The target is the UPF0201 protein ATG_18270 from Thermoprotei.

Target sequence: MRLRVEAEVRPTEDLEKVRKAILNIFNIEDFRVVDAGEYRVLVGESGSITSLLKLRELIVRGKIADTARRIIAKNSTERYVSFKINKQAAFAGKLSFVEDDRESSLGPINVFIEARDSKELIDWLAPNTHEKAMMEMPRDL

Starting nanobody, numbered sequentially along its chain: QVQLVESGGGLVQAGGSLRLSCAASGFNSSSAIMAWYRQAPGKEREWVAAIFSGSDSTKYADSVKGRFTISRDNAKNTVYLQMNSLKPEDTAVYYCYVDSFGRYWGQGTQVTVSA

The predicted pose of the binder on its target:
């Protein structure tokens, strides 16, 4: 599996605060900035499923698995998952999904996951039954 | 594996037009940042234009605004740079750049603009 996270860093924003917002939701060590004059995008990437443990915990503890599952599956293919989360909520340590860019004034955090089996990933990440919540972390995604 | 193949460079007179193409494979272009850079002899490589994921927003260096247009065709995994009103100062090797689970560069295509 591979995780890629992108967030625009607006001219009025602090890069380290945007990085902190990402780190409140994901466990990522590899960051870079793609810079185009005043326009900057902070990119975080990981090949480890452990990058998603914080996100899973927030979904499970927040008891929002049904909502998360619906949003995450909406743009999923067999091997690709994408969704958006609220940057300002993430900075406050809270998970809030965004379905429309207009719902986030500073732009969303864009999340892209490539996995061998997106259904197995979604079942583990957003478990909507007790049985799914007891799933072991997948090894071969 | 991401692979990038640039084409469309060449020799053109000032005021002319060229269209650069960069055919890419091995990634999902809708989740990628794609850009063009250029390097003139004796100068550092400089950013020219970018098209960003999420919103498909485009950005341009001041030196090319209004003359150059970046676009992409996600079905073909191809990014284009339409270069109009070319000036001798645009003479450079142009490089395709893709940022998608890694950073990838094309081999470059020469653009030469004669006075």

All structures and binding outcomes here are computed predictions, not measurements.

## Trial 1: S31->R

Does S31->R favour or disfavour binding to the target?

Prediction: It does neither, so the starting design remains the parent sequence. In CDR1, arginine keeps serine's hydrogen bond to target Y80 and its contact with target F112. Extra packing against Y80 brings no evident benefit.

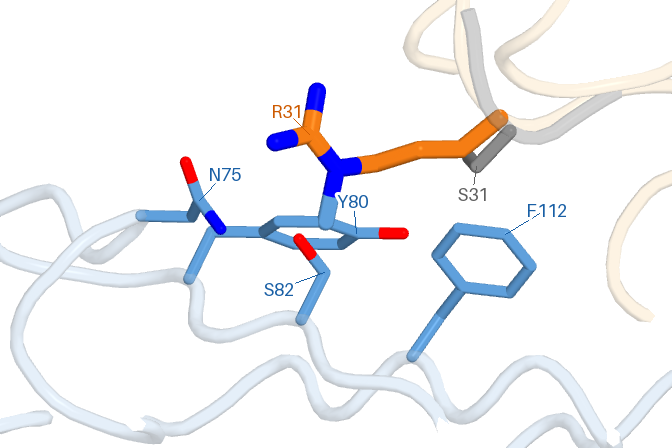
S31->R near target Y80 and F112, with the old side chain grey, the new one orange and target residues blue. These views use one predicted model apiece and draw its polar contacts as dashes; the description keeps to bonds found in a majority of the models.

## Trial 2: S53->G and S55->R

If the parent sequence acquires S53->G and S55->R, which way does binding move?

Prediction: Probably nowhere, and neither is kept. Glycine gives up a CDR2 hydrogen bond to target E6, while the arginine finds no lasting partner. That bond appears dispensable here.

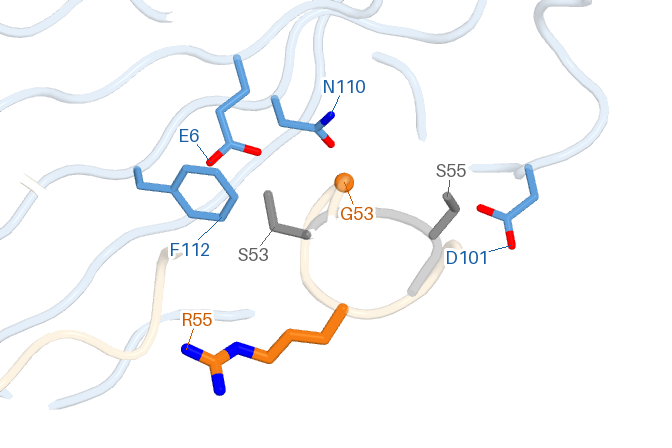
S53->G and S55->R, with target E6, D101, N110 and F112.

## Trial 3: G102->N and R103->H

Does binding survive G102->N and R103->H intact?

Prediction: No, it weakens, and both are dropped. Binder position 102 only grazes target R32 and E45 either way. Binder R103 rests against R32 despite their like charges, and histidine loses that contact. This loss may matter, as may replacing a flexible glycine in CDR3.

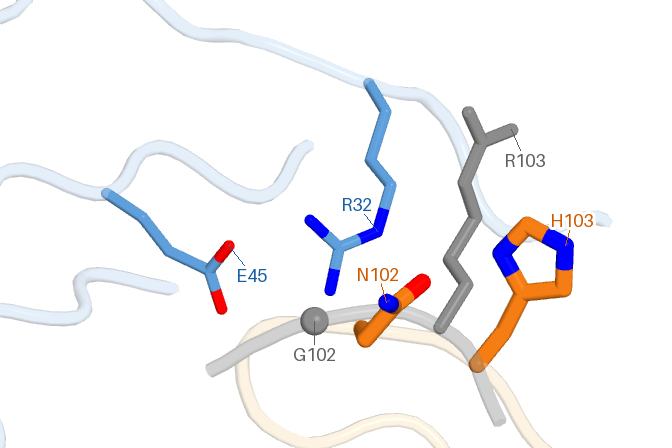
G102->N and R103->H, with target R32 and E45.

## Trial 4: F101->V

Is F101->V favourable or unfavourable for binding?

Prediction: Strongly unfavourable, so F101 stays. This CDR3 phenylalanine lies against target R2, L3, R4 and E45, and its backbone hydrogen-bonds to E45. With valine, the binder cannot be placed reliably on the target. A small, branched side chain probably cannot cover these strands as the ring does.

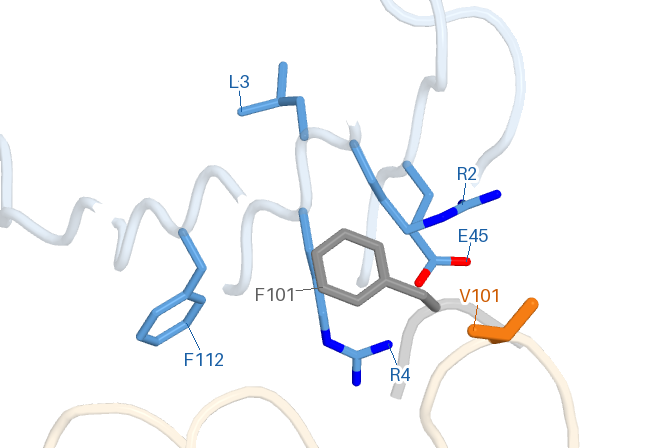
F101->V, with target R2, L3, R4 and E45.

## Trial 5: S53->G and F101->T

Suppose the parent sequence takes on S53->G and F101->T: where does binding go?

Prediction: Sharply downward, most likely, and the pair is rejected. No trustworthy bound arrangement emerges, so there are no new contacts to read. Losing the ring is the likelier cause, since S53->G is tolerated in trial 2 and threonine is shaped much like valine.

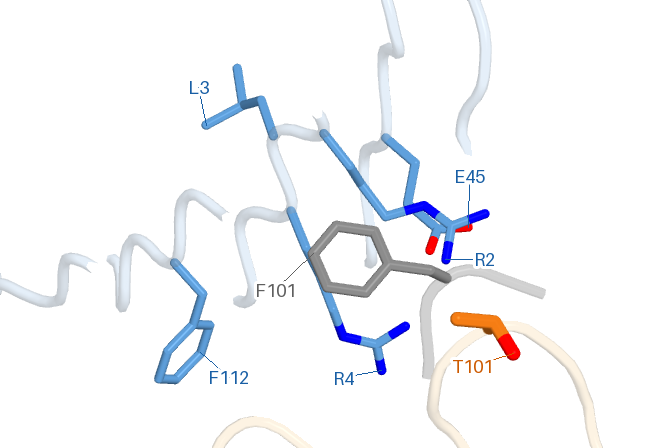
F101->T, with target R2, L3, R4 and E45.

## Trial 6: D99->N

Does binding come through D99->N intact?

Prediction: No, it weakens, so D99 stays. This CDR3 aspartate forms salt bridges with target R4 and R32 and touches target V34. Asparagine hydrogen-bonds to R4 but loses both bridges and the V34 contact. The two side chains are similar in size, which suggests that the negative charge matters.

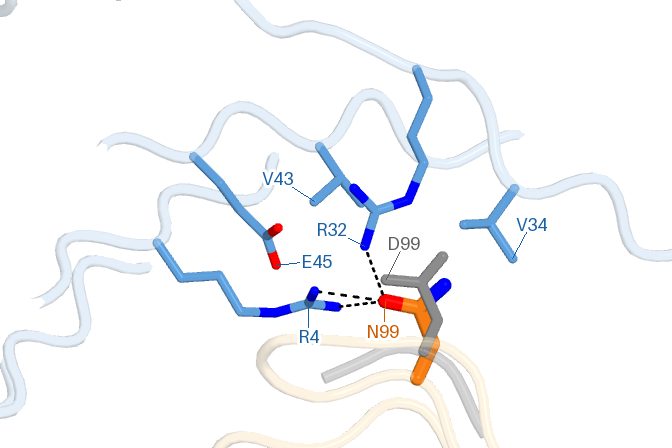
D99->N, with target R4, R32 and V34.

## Trial 7: S30->R and F52->T

Do S30->R and F52->T together favour or disfavour binding?

Prediction: They favour it, and both enter the parent sequence. Binder R30 brushes target N75, T77 and F112, where serine has no stable contact. Threonine gives up the ring's packing against target Y39 and V41, while binder K59 gains a salt bridge to target E8. Less bulk may let CDR2 settle differently, but neither mutation can be credited alone.

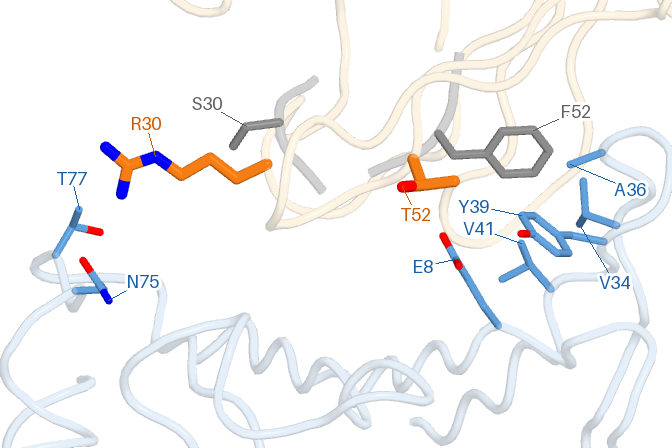
F52->T and S30->R, with target E8, Y39, V41, N75 and T77.

## Trial 8: F101->I

If the parent sequence acquires F101->I, which direction does binding take?

Prediction: Steeply downward, most likely, and the mutation is discarded. Of the ring's four target partners, isoleucine keeps only R2. Binder A50 and T52 now meet target Y39, and the backbone of binder S100 bonds to target R4, but these gains do not compensate. Hydrophobicity alone seems insufficient at position 101.

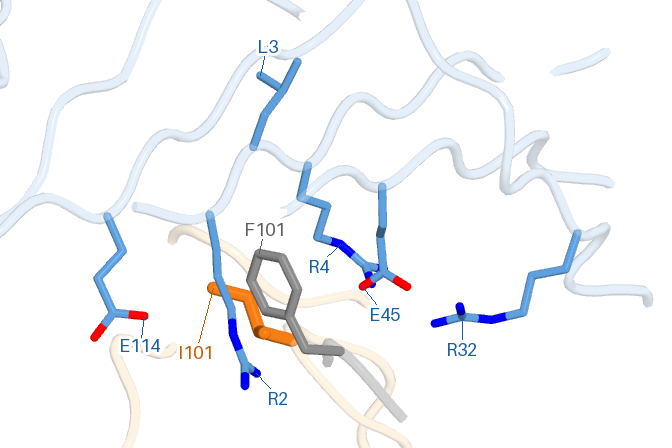
F101->I, with target R2, L3, R4 and E45.

## Trial 9: G54->W and G102->Q

Is binding preserved with G54->W and G102->Q?

Prediction: No, it weakens greatly, and neither is kept. Tryptophan adds packing against target E6, K84 and N110, glutamine only skims target R32, and binder A50 and T52 reach target Y39. These contacts do not explain the drop. One or both loops may need glycine's backbone freedom.

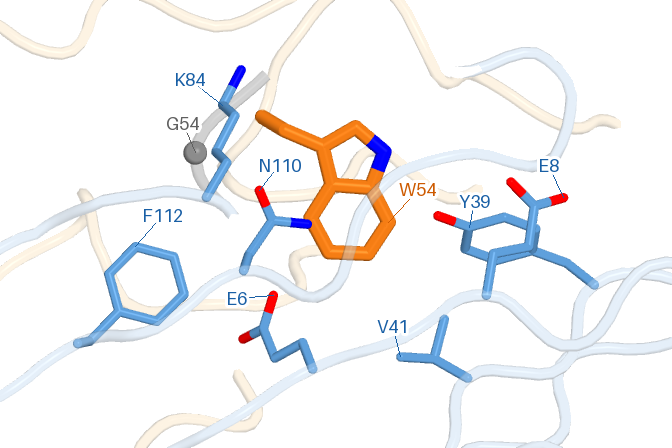
G54->W, with target E6, K84 and N110.

## Trial 10: S31->M

Does S31->M help or hinder binding?

Prediction: It helps, and M31 joins the parent sequence. Serine touches target F112 and makes a backbone hydrogen bond to target R4. Methionine trades that bond for packing across target R2, L3, R4, F112, I113 and E114. New hydrogen bonds also link binder N28 to E114 and binder R103 to the backbone of target V33. A flexible, nonpolar chain seems to suit these strands, whereas the long but charged arginine brings no gain in trial 1.

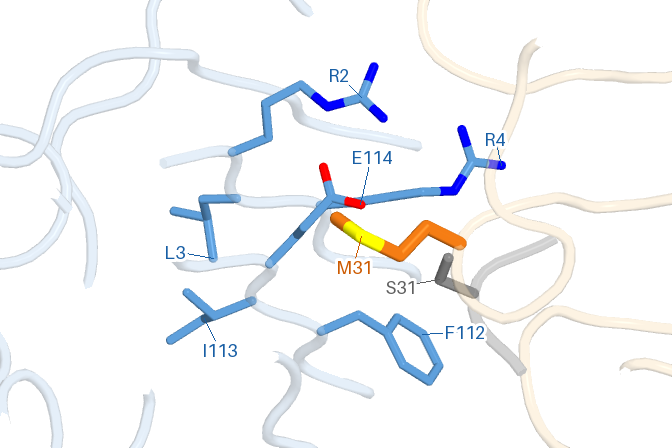
S31->M, with target R2, L3, R4, F112, I113 and E114.

## Trial 11: T52->M and D99->N

With T52->M and D99->N added, which way would binding move?

Prediction: It probably stays flat, and the parent sequence stands. Binder position 52 touches the target only lightly either way. N99 again lacks the salt bridges, and the binder's M31 and R103 lose contact with target L3 and V33, respectively. Unlike in trial 6, N99 still meets target V34. That contact, M52 or the changed parent sequence might cushion the loss of charge.

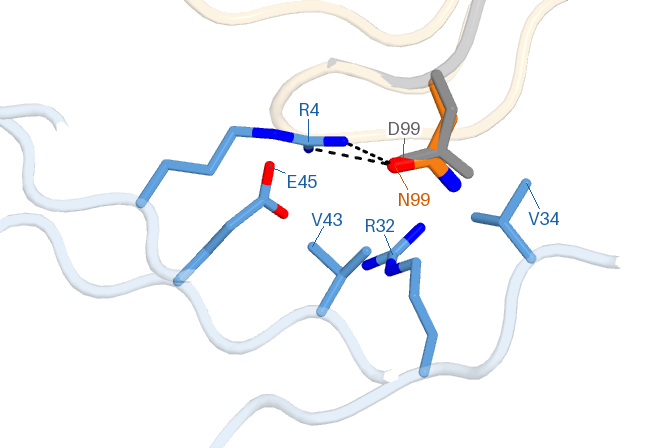
D99->N, with target R4, R32, V34 and E45.

## Trial 12: M31->F

Does binding survive M31->F intact?

Prediction: No, it weakens, so M31 stays. Phenylalanine sits against target Y80, F112 and E114 and bonds through its backbone to target R4, but loses the packing with R2, L3, R4 and I113. The hydrogen bonds from binder N28 and R103 also disappear. A rigid ring probably follows this surface less well than methionine.

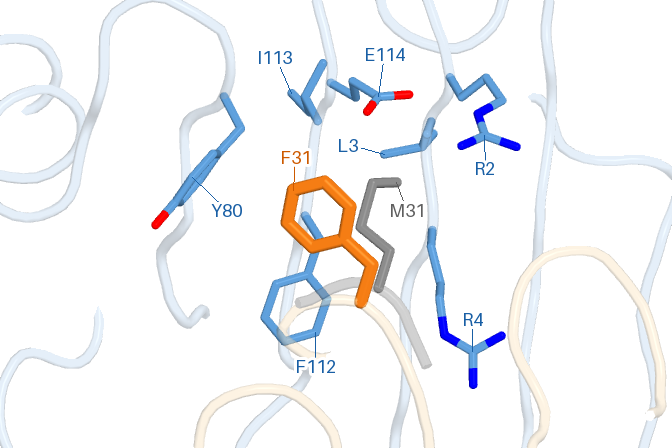
M31->F, with target R4, Y80, F112 and E114.

## Trial 13: N28->L and D99->E

Do N28->L and D99->E work for or against binding?

Prediction: Against it, and both are dropped. Leucine cannot make asparagine's hydrogen bond to target E114 and finds no replacement. Glutamate retains aspartate's contacts, including the salt bridges to target R4 and R32. The missing bond is the visible suspect, though the longer acid could also fit less comfortably.

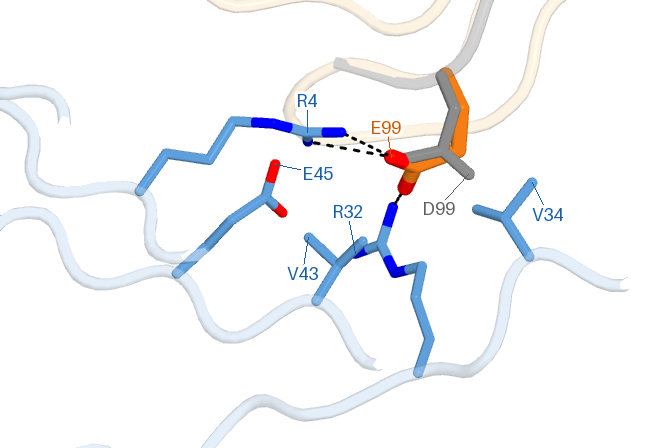
D99->E, with target R4, R32 and V34.

## Trial 14: I33->L

If the parent sequence picks up I33->L, where does binding go?

Prediction: Probably nowhere, so I33 stays. Both isomers rest against target V34 and V41. Leucine loses contact with target E6, while binder S53 gains a backbone hydrogen bond to it. This nonpolar patch appears to accept either shape.

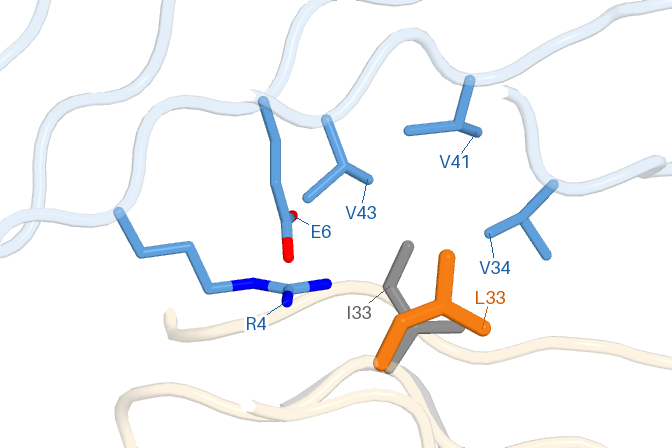
I33->L, with target E6, V34 and V41.

## Trial 15: N28->Y and F101->Y

Does binding hold up under N28->Y and F101->Y?

Prediction: No, it weakens, and neither is kept. Binder Y28 merely grazes target E114, losing the hydrogen bond. Binder Y101 still meets target R2 and E45, but exchanges packing against L3 and R4 for hydrogen bonds to the target backbone at L3 and S46. Either mutation could be responsible.

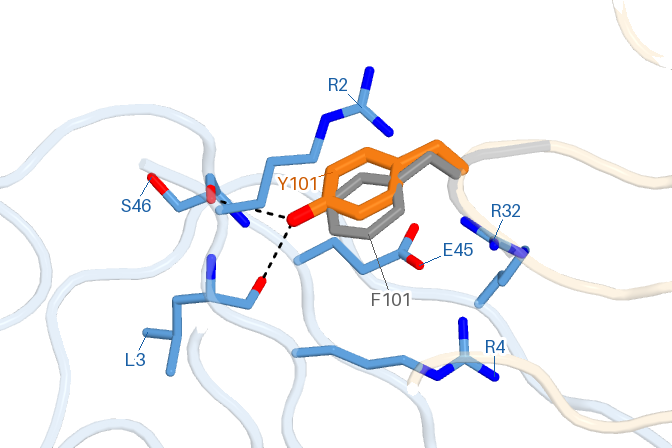
F101->Y, with target R2, L3, R4, E45 and S46.

## Trial 16: R30->K and R103->I

Do R30->K and R103->I favour or disfavour binding?

Prediction: They do neither, and the parent sequence is unchanged. Lysine sits more closely against target Y80 than arginine does. Isoleucine keeps contact with target R32 without the like charge, but loses the bond to target V33, and binder M31 slips off target L3. Gains and losses may cancel.

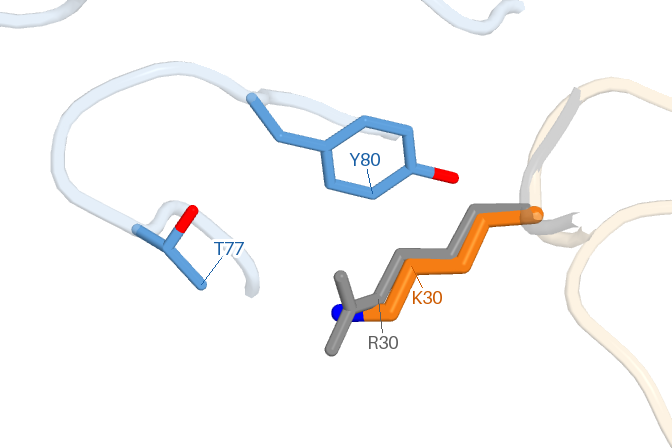
R30->K, with target T77 and Y80.

## Trial 17: S100->P and F101->A

Suppose the parent sequence acquires S100->P and F101->A: which way does binding move?

Prediction: Far downward, most likely, and both are rejected. Proline, like serine, makes only glancing contacts. Alanine keeps none of the ring's interactions, and binder M31 loses target I113, although binder A50 gains target Y39. The result fits the other losses of the ring, but proline may also distort CDR3.

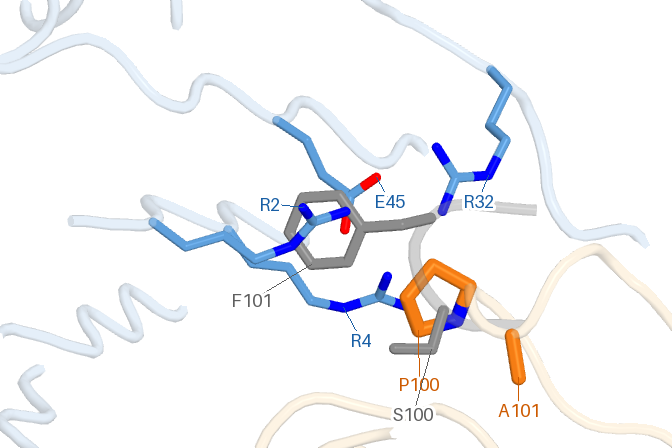
F101->A and S100->P, with the old binder laid onto the new pose beside target R2, R4, R32 and E45.

## What the predictions favour

The best design carries S30->R, S31->M and F52->T. It is predicted to bind far better than the start, with a confidently modelled interface.

Final sequence: QVQLVESGGGLVQAGGSLRLSCAASGFNSRMAIMAWYRQAPGKEREWVAAITSGSDSTKYADSVKGRFTISRDNAKNTVYLQMNSLKPEDTAVYYCYVDSFGRYWGQGTQVTVSA

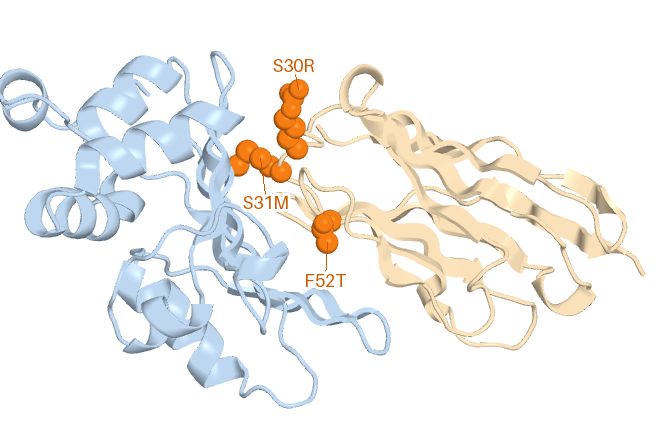
The whole final complex, with the target pale blue, the binder pale orange and side chains that differ from the start as orange spheres.

The predictions favour a binder that covers the target's strands with phenylalanine at 101, against R2, L3, R4 and E45, and flexible methionine at 31, reaching across to F112, I113 and E114. Either isoleucine or leucine at 33 suits target V34 and V41.

Around this packing, they favour aspartate at 99 between target R4 and R32, although the need for its charge appears to depend on context. Binder N28 offers a hydrogen bond to target E114, and binder K59 a salt bridge to target E8. Binder positions 30 and 52 seem more permissive, though they are changed only in paired mutations.

Above all, the predictions argue against small or aliphatic replacements for binder F101. They also disfavour phenylalanine in place of M31 and, less certainly because the evidence comes from pairs, replacing binder N28, G54 or G102.